# Redesigning a nanobody against a putative pyridoxamine 5'-phosphate oxidase domain

The target is a Terrabacteria group protein annotated as containing a putative pyridoxamine 5'-phosphate oxidase domain.

Target sequence: MSTQQFTRNIDLDSARDLLERVPRACIGFADAQGPQAQPVTFVWLDKRYFIGIPDAVKRQPDAGQEVVLLVDEGVFFYDLRAVYVRGHVQPTLPPPNAQGSHRWFELFPIKIVAWDYGTLHEVEVPDEH

Starting nanobody, numbered sequentially along the chain: QVQLQESGGGLVQAGGSLRLTCALSERLSRIAALGWFRQPPGKEREFVASLNLGRGITHYTDSVKGRFTISRDNAENTLYLQMNSLKTEDTAVYYCAAVVRSRSNPKDFRLYWGQGTQVTVSS

Modelled complex:
Amino acid sequence: MSTQQFTRNIDLDSARDLLERVPRACIGFADAQGPQAQPVTFVWLDKRYFIGIPDAVKRQPDAGQEVVLLVDEGVFFYDLRAVYVRGHVQPTLPPPNAQGSHRWFELFPIKIVAWDYGTLHEVEVPDEH
Amino acid sequence: QVQLQESGGGLVQAGGSLRLTCALSERLSRIAALGWFRQPPGKEREFVASLNLGRGITHYTDSVKGRFTISRDNAENTLYLQMNSLKTEDTAVYYCAAVVRSRSNPKDFRLYWGQGTQVTVSS
Repeated sequence: MSTQQFTRNIDLDSARDLLERVPRACIGFADAQGPQAQPVTFVWLDKRYFIGIPDAVKRQPDAGQEVVLLVDEGVFFYDLRAVYVRGHVQPTLPPPNAQGSHRWFELFPIKIVAWDYGTLHEVEVPDEH
Repeated sequence: QVQLQESGGGLVQAGGSLRLTCALSERLSRIAALGWFRQPPGKEREFVASLNLGRGITHYTDSVKGRFTISRDNAENTLYLQMNSLKTEDTAVYYCAAVVRSRSNPKDFRLYWGQGTQVTVSS
């Protein structure tokens, strides 16, 4: 049993350097005005996902809210890499060496997918993550 | 404003134990996260232990796992750090910290620090 389709999916360990190096991300969440997207400071440490929102910025998810996080890099389509995380956020203490005046949240994942468009290829896919 | 007061520091021989206490001026129902940080002599402040109250999850830095325990007492609005099997490298000023929900805006959380308590572990 199989379905043929193209995938950009890679193993998360192959994107470890992206998580460790890229200090920014975008989060998506819903509020009363609909879907919202926001850049955030990003720190990955001990396999934990921290996002920081500057104190001056009002827009933020609610405690416990389901959000999506995208950590990405690249300029052109075939050099794009990303880690997508769906999960719930909770206010938390700052990660070590955090700088600036931020409110910090920890994202507790329920789904993690890593992508590399430079490895786009055909696979058999029973499931997607 | 929210105030945090550490106590229980002091001088102890290696292998000994201490229990740090952090008294909070705020009810735990307004607190999202609690933790302990420390600043060793001549070094930057570093994470020790945390408790996320929304998830009920604790975390510890690797060097203290199995030796330190973070805990709380809701009735006393108090955070503890039980430190066992102390080593000379545990010498530092220990700070408690809290992430507290604003009374005026329930989406707004602010970080508060205590003033620190000295722990000195002698060989």

The structures here are computed, so every effect on binding is a prediction, not a measurement.

## 1. A32V, L34F and D108N

In the nanobody's CDR1, A32 rests on the target's P91 and L34 grazes L93; in CDR3, D108 brushes the target's Q60 and R103. Where does this mutant stand against its parent, the starting design?

Prediction: Behind it. The mutant finds no reliable binding position. Two larger side chains may crowd CDR1, but the lost charge could also matter.

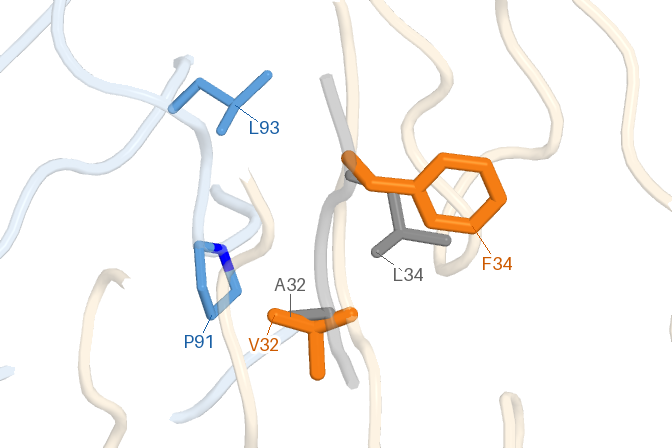
A32V and L34F near target P91 and L93, with old side chains gray, new ones orange and target residues blue. Only one of the repeated predictions is pictured each time, with dashes for its possible hydrogen bonds; only those that persist from model to model count as bonds in the text.

## 2. A32F and F109M

The nanobody's A32 and CDR3 residue F109 both lean on the target's P91. Should these substitutions go into affinity maturation?

Prediction: No; they seem to undermine binding badly. No convincing complex forms. Adding a ring at 32 and removing one at 109 could each spoil the fit around the proline.

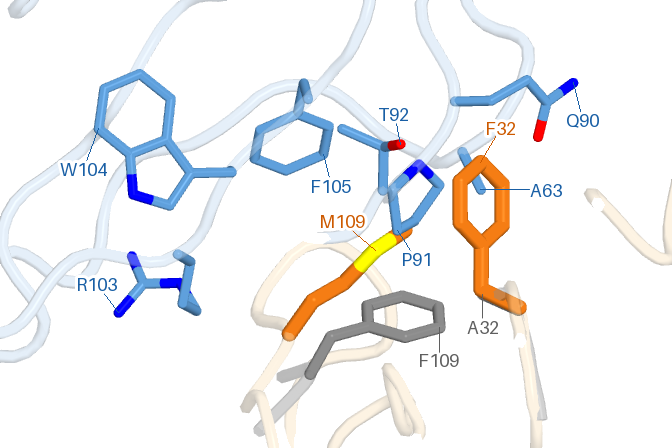
F109M and A32F laid onto the parent's pose, around target P91, T92 and W104.

## 3. G54E

G54, in CDR2, lightly touches the target's Q90. Is G54E an upgrade?

Prediction: No, a large downgrade. This substitution alone leaves the binding mode uncertain. The turn may need glycine's backbone freedom, or may have no room for a charged side chain.

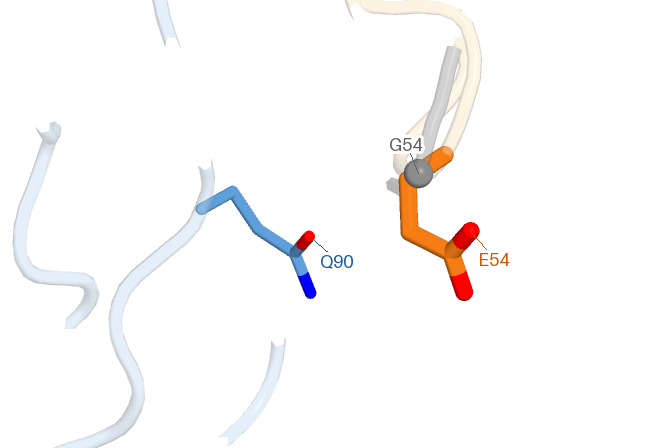
G54E beside target Q90.

## 4. R55M, H59I and K107T

In CDR2, R55 lies against the target's Q90 and F108, and H59 hydrogen-bonds to R48. In CDR3, K107 makes a backbone hydrogen bond to the target's Q60 and a salt bridge to D62. Following these substitutions, how does binding compare?

Prediction: It is far worse, with no dependable placement on the target. Isoleucine cannot supply histidine's hydrogen bond, nor threonine lysine's charge, though the blame cannot be divided.

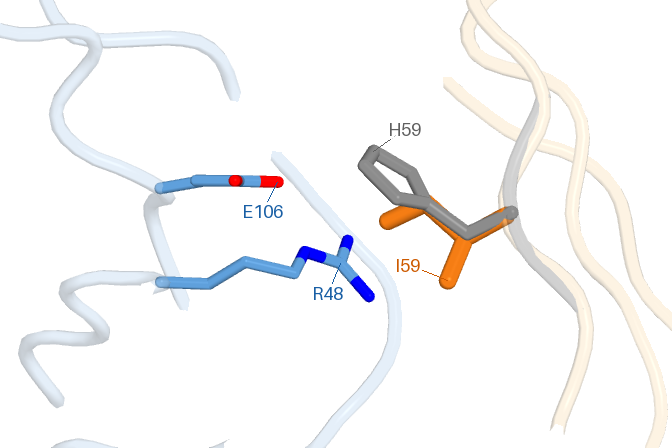
H59I laid onto the parent's pose, near target R48 and E106.

## 5. L34A

CDR1's L34 only skims the target's L93. Where does L34A stand relative to the parent?

Prediction: Ahead. Alanine skims L93 too, so the contacts do not explain the gain; a smaller side chain may let neighboring residues settle. This mutant becomes the parent.

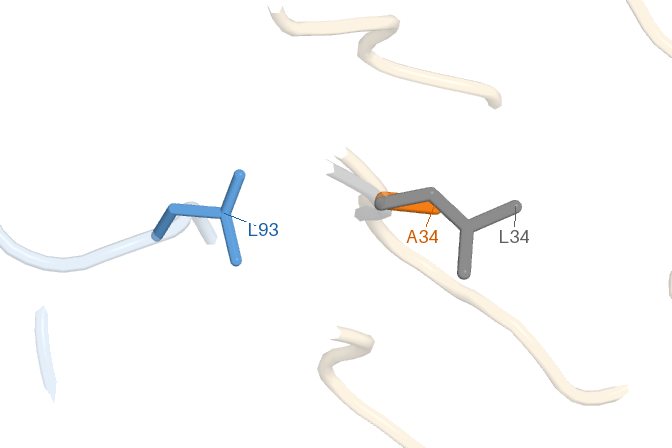
L34A near target L93.

## 6. R55W

The nanobody's R55 sits against the target's Q90 and F108. Does R55W belong in affinity maturation?

Prediction: It is optional; binding seems unaffected. Tryptophan keeps those partners and reaches the target's G64 and H88, while the nanobody's F109 picks up target R103 and F105. However, the nanobody's N52 loses its hydrogen bond to the P91 backbone, perhaps canceling the gains. The parent stays.

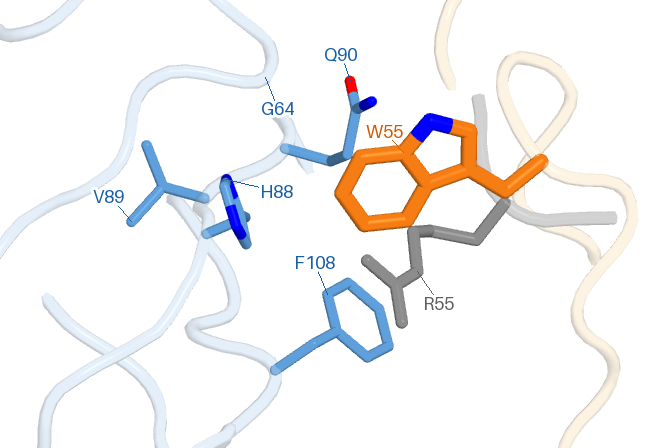
R55W among target G64, H88, Q90 and F108.

## 7. S50L, R55S and F109Y

CDR2's S50 brushes the target's R48 and L93, R55 meets Q90 and F108, and CDR3's F109 covers P91. Is this combination an upgrade?

Prediction: No, a steep downgrade. The model cannot place the mutant with confidence. Crowding at 50, lost packing at 55 or a poorly accommodated hydroxyl at 109 could each be responsible.

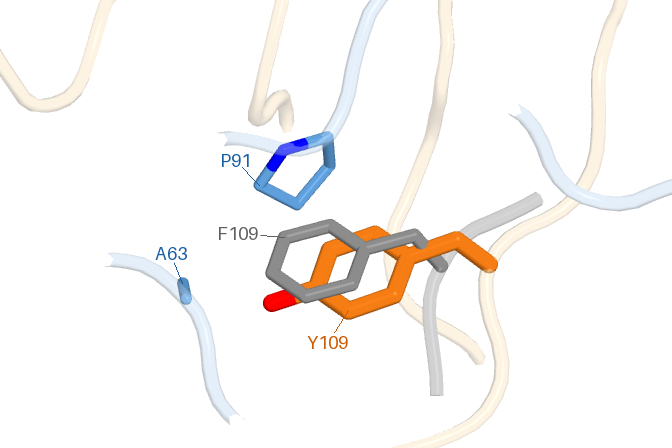
F109Y near target A63 and P91.

## 8. N52L and F109W

CDR2's N52 hydrogen-bonds to the backbone of the target's P91, the proline that the nanobody's F109 also contacts. After both substitutions, how does the mutant compare?

Prediction: It binds better. Leucine trades the hydrogen bond for contact with the target's F108, and tryptophan spans A63 and P91. The nanobody's V99 gains target T92 and its D108 forms a salt bridge with R103, while R55 leaves Q90. Added nonpolar contact may help, but neither substitution can take sole credit. Both carry forward.

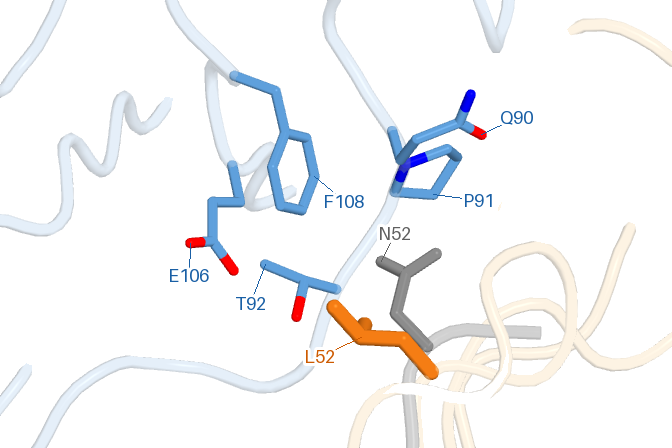
N52L near target P91, T92 and F108.

## 9. R55I, W109F and L111T

The nanobody's R55 now touches the target's F108, W109 touches A63 and P91, and CDR3's L111 touches P94. Where does this mutant stand?

Prediction: Ahead of the parent. Isoleucine contacts both Q90 and F108, and threonine keeps P94. The restored phenylalanine nestles among the target's P91, R103, W104 and F105, a largely nonpolar and aromatic setting that plausibly suits its ring. Framework E44 gains a hydrogen bond to target N97, while V99 loses target T92. The substitutions enter the new parent together, their separate contributions unknown.

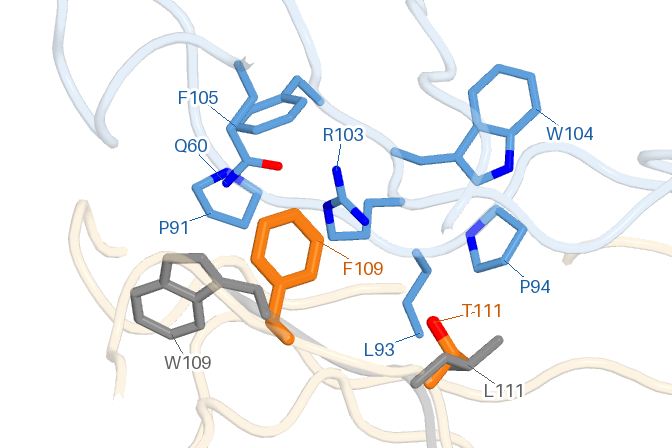
W109F and L111T with target P91, P94, R103, W104 and F105.

## 10. L52N and T58I

In CDR2, L52 rests against the target's F108, while T58 has no lasting target contact. Should this pair go into affinity maturation?

Prediction: Optional; binding looks unchanged. Asparagine regains the P91 backbone hydrogen bond and touches Q90, while I58 stays off the target. The nanobody's H59 and V99 pick up target F108 and T92, respectively. Polar and nonpolar options at 52 may be an even trade here. The parent is retained.

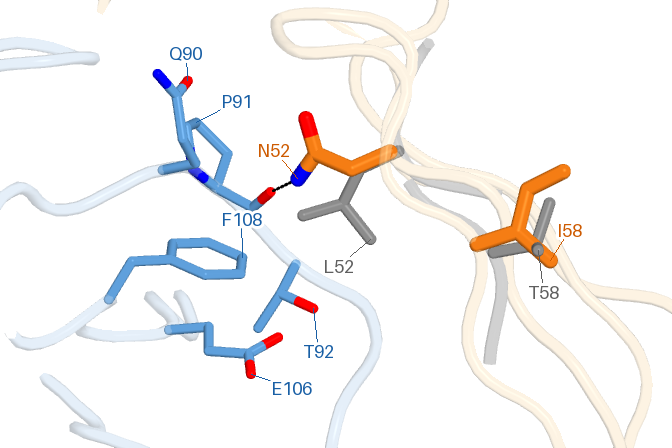
L52N and T58I with target Q90, P91 and F108.

## 11. S50A and V99N

The nanobody's S50 grazes the target's R48 and L93, and CDR3's V99 presses against L93. Is this mutant an upgrade?

Prediction: No, a downgrade. A50 grazes only L93, and N99 exchanges its L93 contact for a hydrogen bond to the target's T92 backbone. That bond may not repay the lost hydrophobic packing, although the missing serine hydroxyl could also contribute.

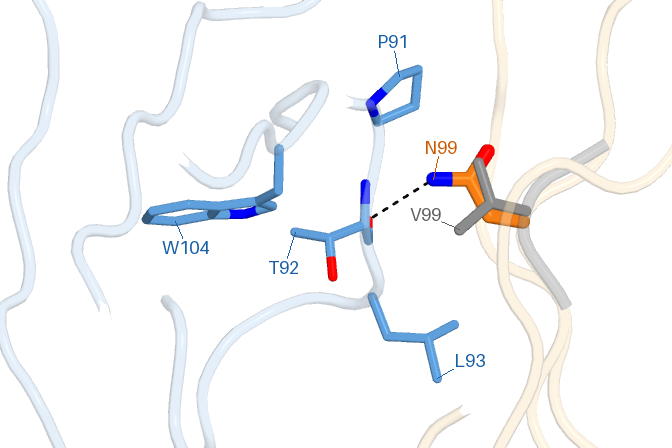
V99N near target T92 and L93.

## 12. N105D

CDR3's N105 makes no consistent contact with the target. Following N105D, how does binding compare?

Prediction: It is comparable. Aspartate also stays clear of the target, which probably explains why its charge matters little. The substitution is not kept.

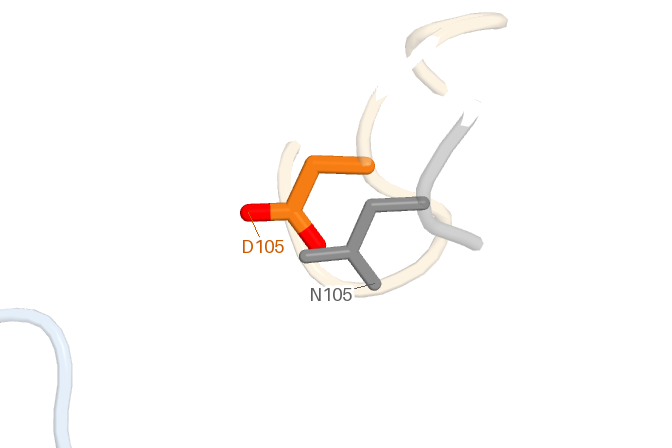
N105D, with no target residue close enough to draw.

## 13. L52N, I57V and T58I

CDR2's L52 and I57 both contact the target's F108, while T58 has no steady partner. Where does this mutant stand against the parent?

Prediction: Level with it. N52 again touches Q90 and bonds to the P91 backbone, V57 keeps F108, and I58 remains unengaged. The nanobody's V99 adds target T92. Shortening residue 57 seems tolerated alongside the other two changes, and the parent stays.

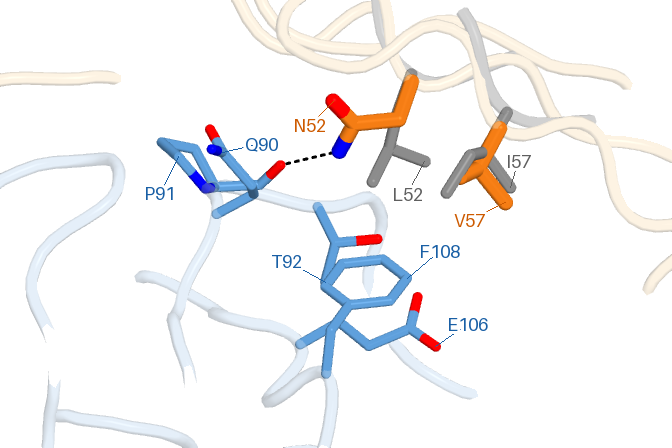
L52N and I57V near target Q90, P91 and F108.

## 14. I57V

The nanobody's I57 leans on the target's F108. Should I57V by itself go into affinity maturation?

Prediction: Optional; binding seems unaffected. Valine still reaches the ring, suggesting that isoleucine's extra carbon is dispensable. The parent keeps I57.

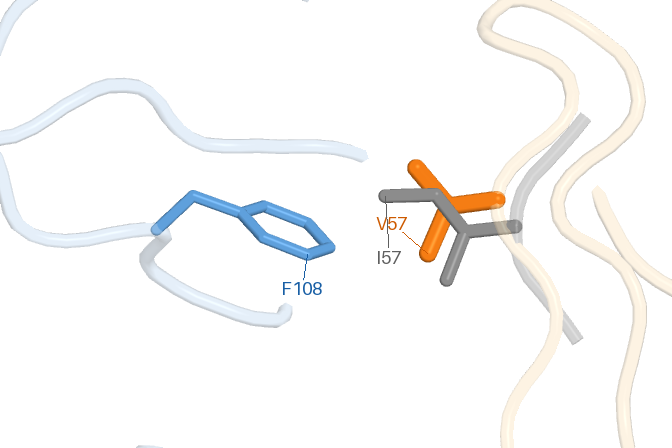
I57V beside target F108.

## 15. A32L, A33T and S50A

CDR1's A32 and A33 sit on the target's P91 and T92, respectively, and CDR2's S50 brushes R48 and L93. Is this set an upgrade?

Prediction: No, a downgrade. L32 keeps P91, T33 touches T92 and L93 and hydrogen-bonds to the P91 backbone, and A50 skims L93. Yet the nanobody's I55 loses target F108. A bulkier CDR1 may nudge CDR2 away, though S50A, also present in the unfavorable mutant 11, is another suspect.

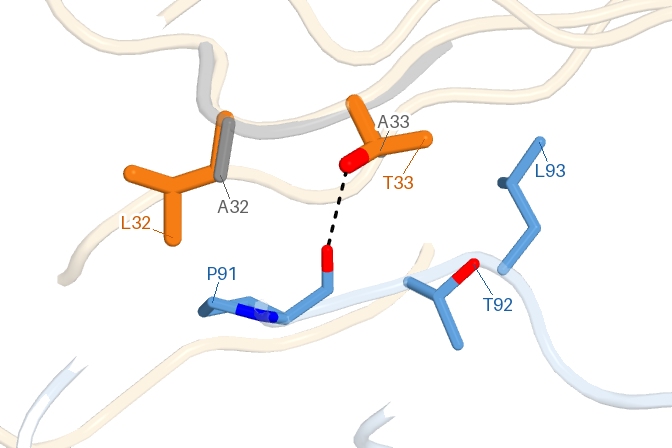
A33T and A32L against target P91, T92 and L93.

## What this target wants

The best design is mutant 9, which differs from the start by L34A, N52L, R55I and L111T. It is predicted to bind far better, with a confidently modeled interface.

Final sequence: QVQLQESGGGLVQAGGSLRLTCALSERLSRIAAAGWFRQPPGKEREFVASLLLGIGITHYTDSVKGRFTISRDNAENTLYLQMNSLKTEDTAVYYCAAVVRSRSNPKDFRTYWGQGTQVTVSS

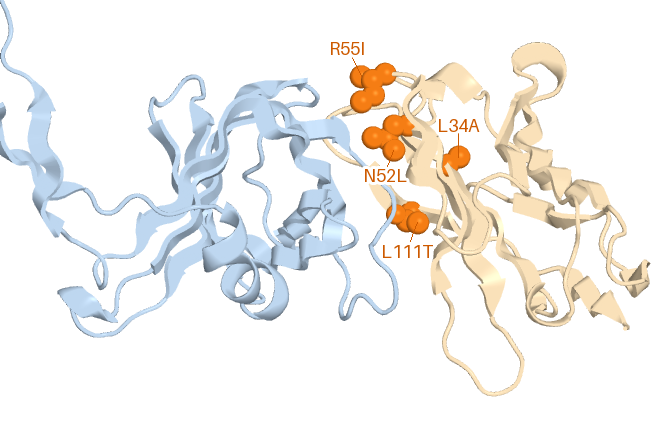
The final complex, with the target pale blue, the nanobody pale orange and side chains that differ from the start as orange spheres.

The predictions favor close, mostly nonpolar coverage of the target's P91 to P96 stretch. Nanobody A32 and A33 meet P91 and T92, F37 and V99 meet L93, T111 meets P94, and F47 meets P96. An aromatic ring at 109, phenylalanine in the best design, sits between the target's P91 and R103 to F105.

Around the target's F108, the models favor hydrophobic CDR2 side chains: L52, I55 and either isoleucine or valine at 57. Asparagine at 52 does about as well when paired with T58I.

Polar contacts complete the modeled interface, pairing nanobody H59 with target R48, K107 with Q60 and D62, R110 with D55, and E44 with N97. None was tested alone, but keeping them is the cautious choice.

The clearest single-substitution lessons are that the predictions favor alanine over leucine at nanobody position 34 and glycine over glutamate at 54. With less certainty, because the changes came in groups, they argue against enlarging A32, replacing S50 or making V99 polar. Extra contacts alone do not guarantee better predicted binding.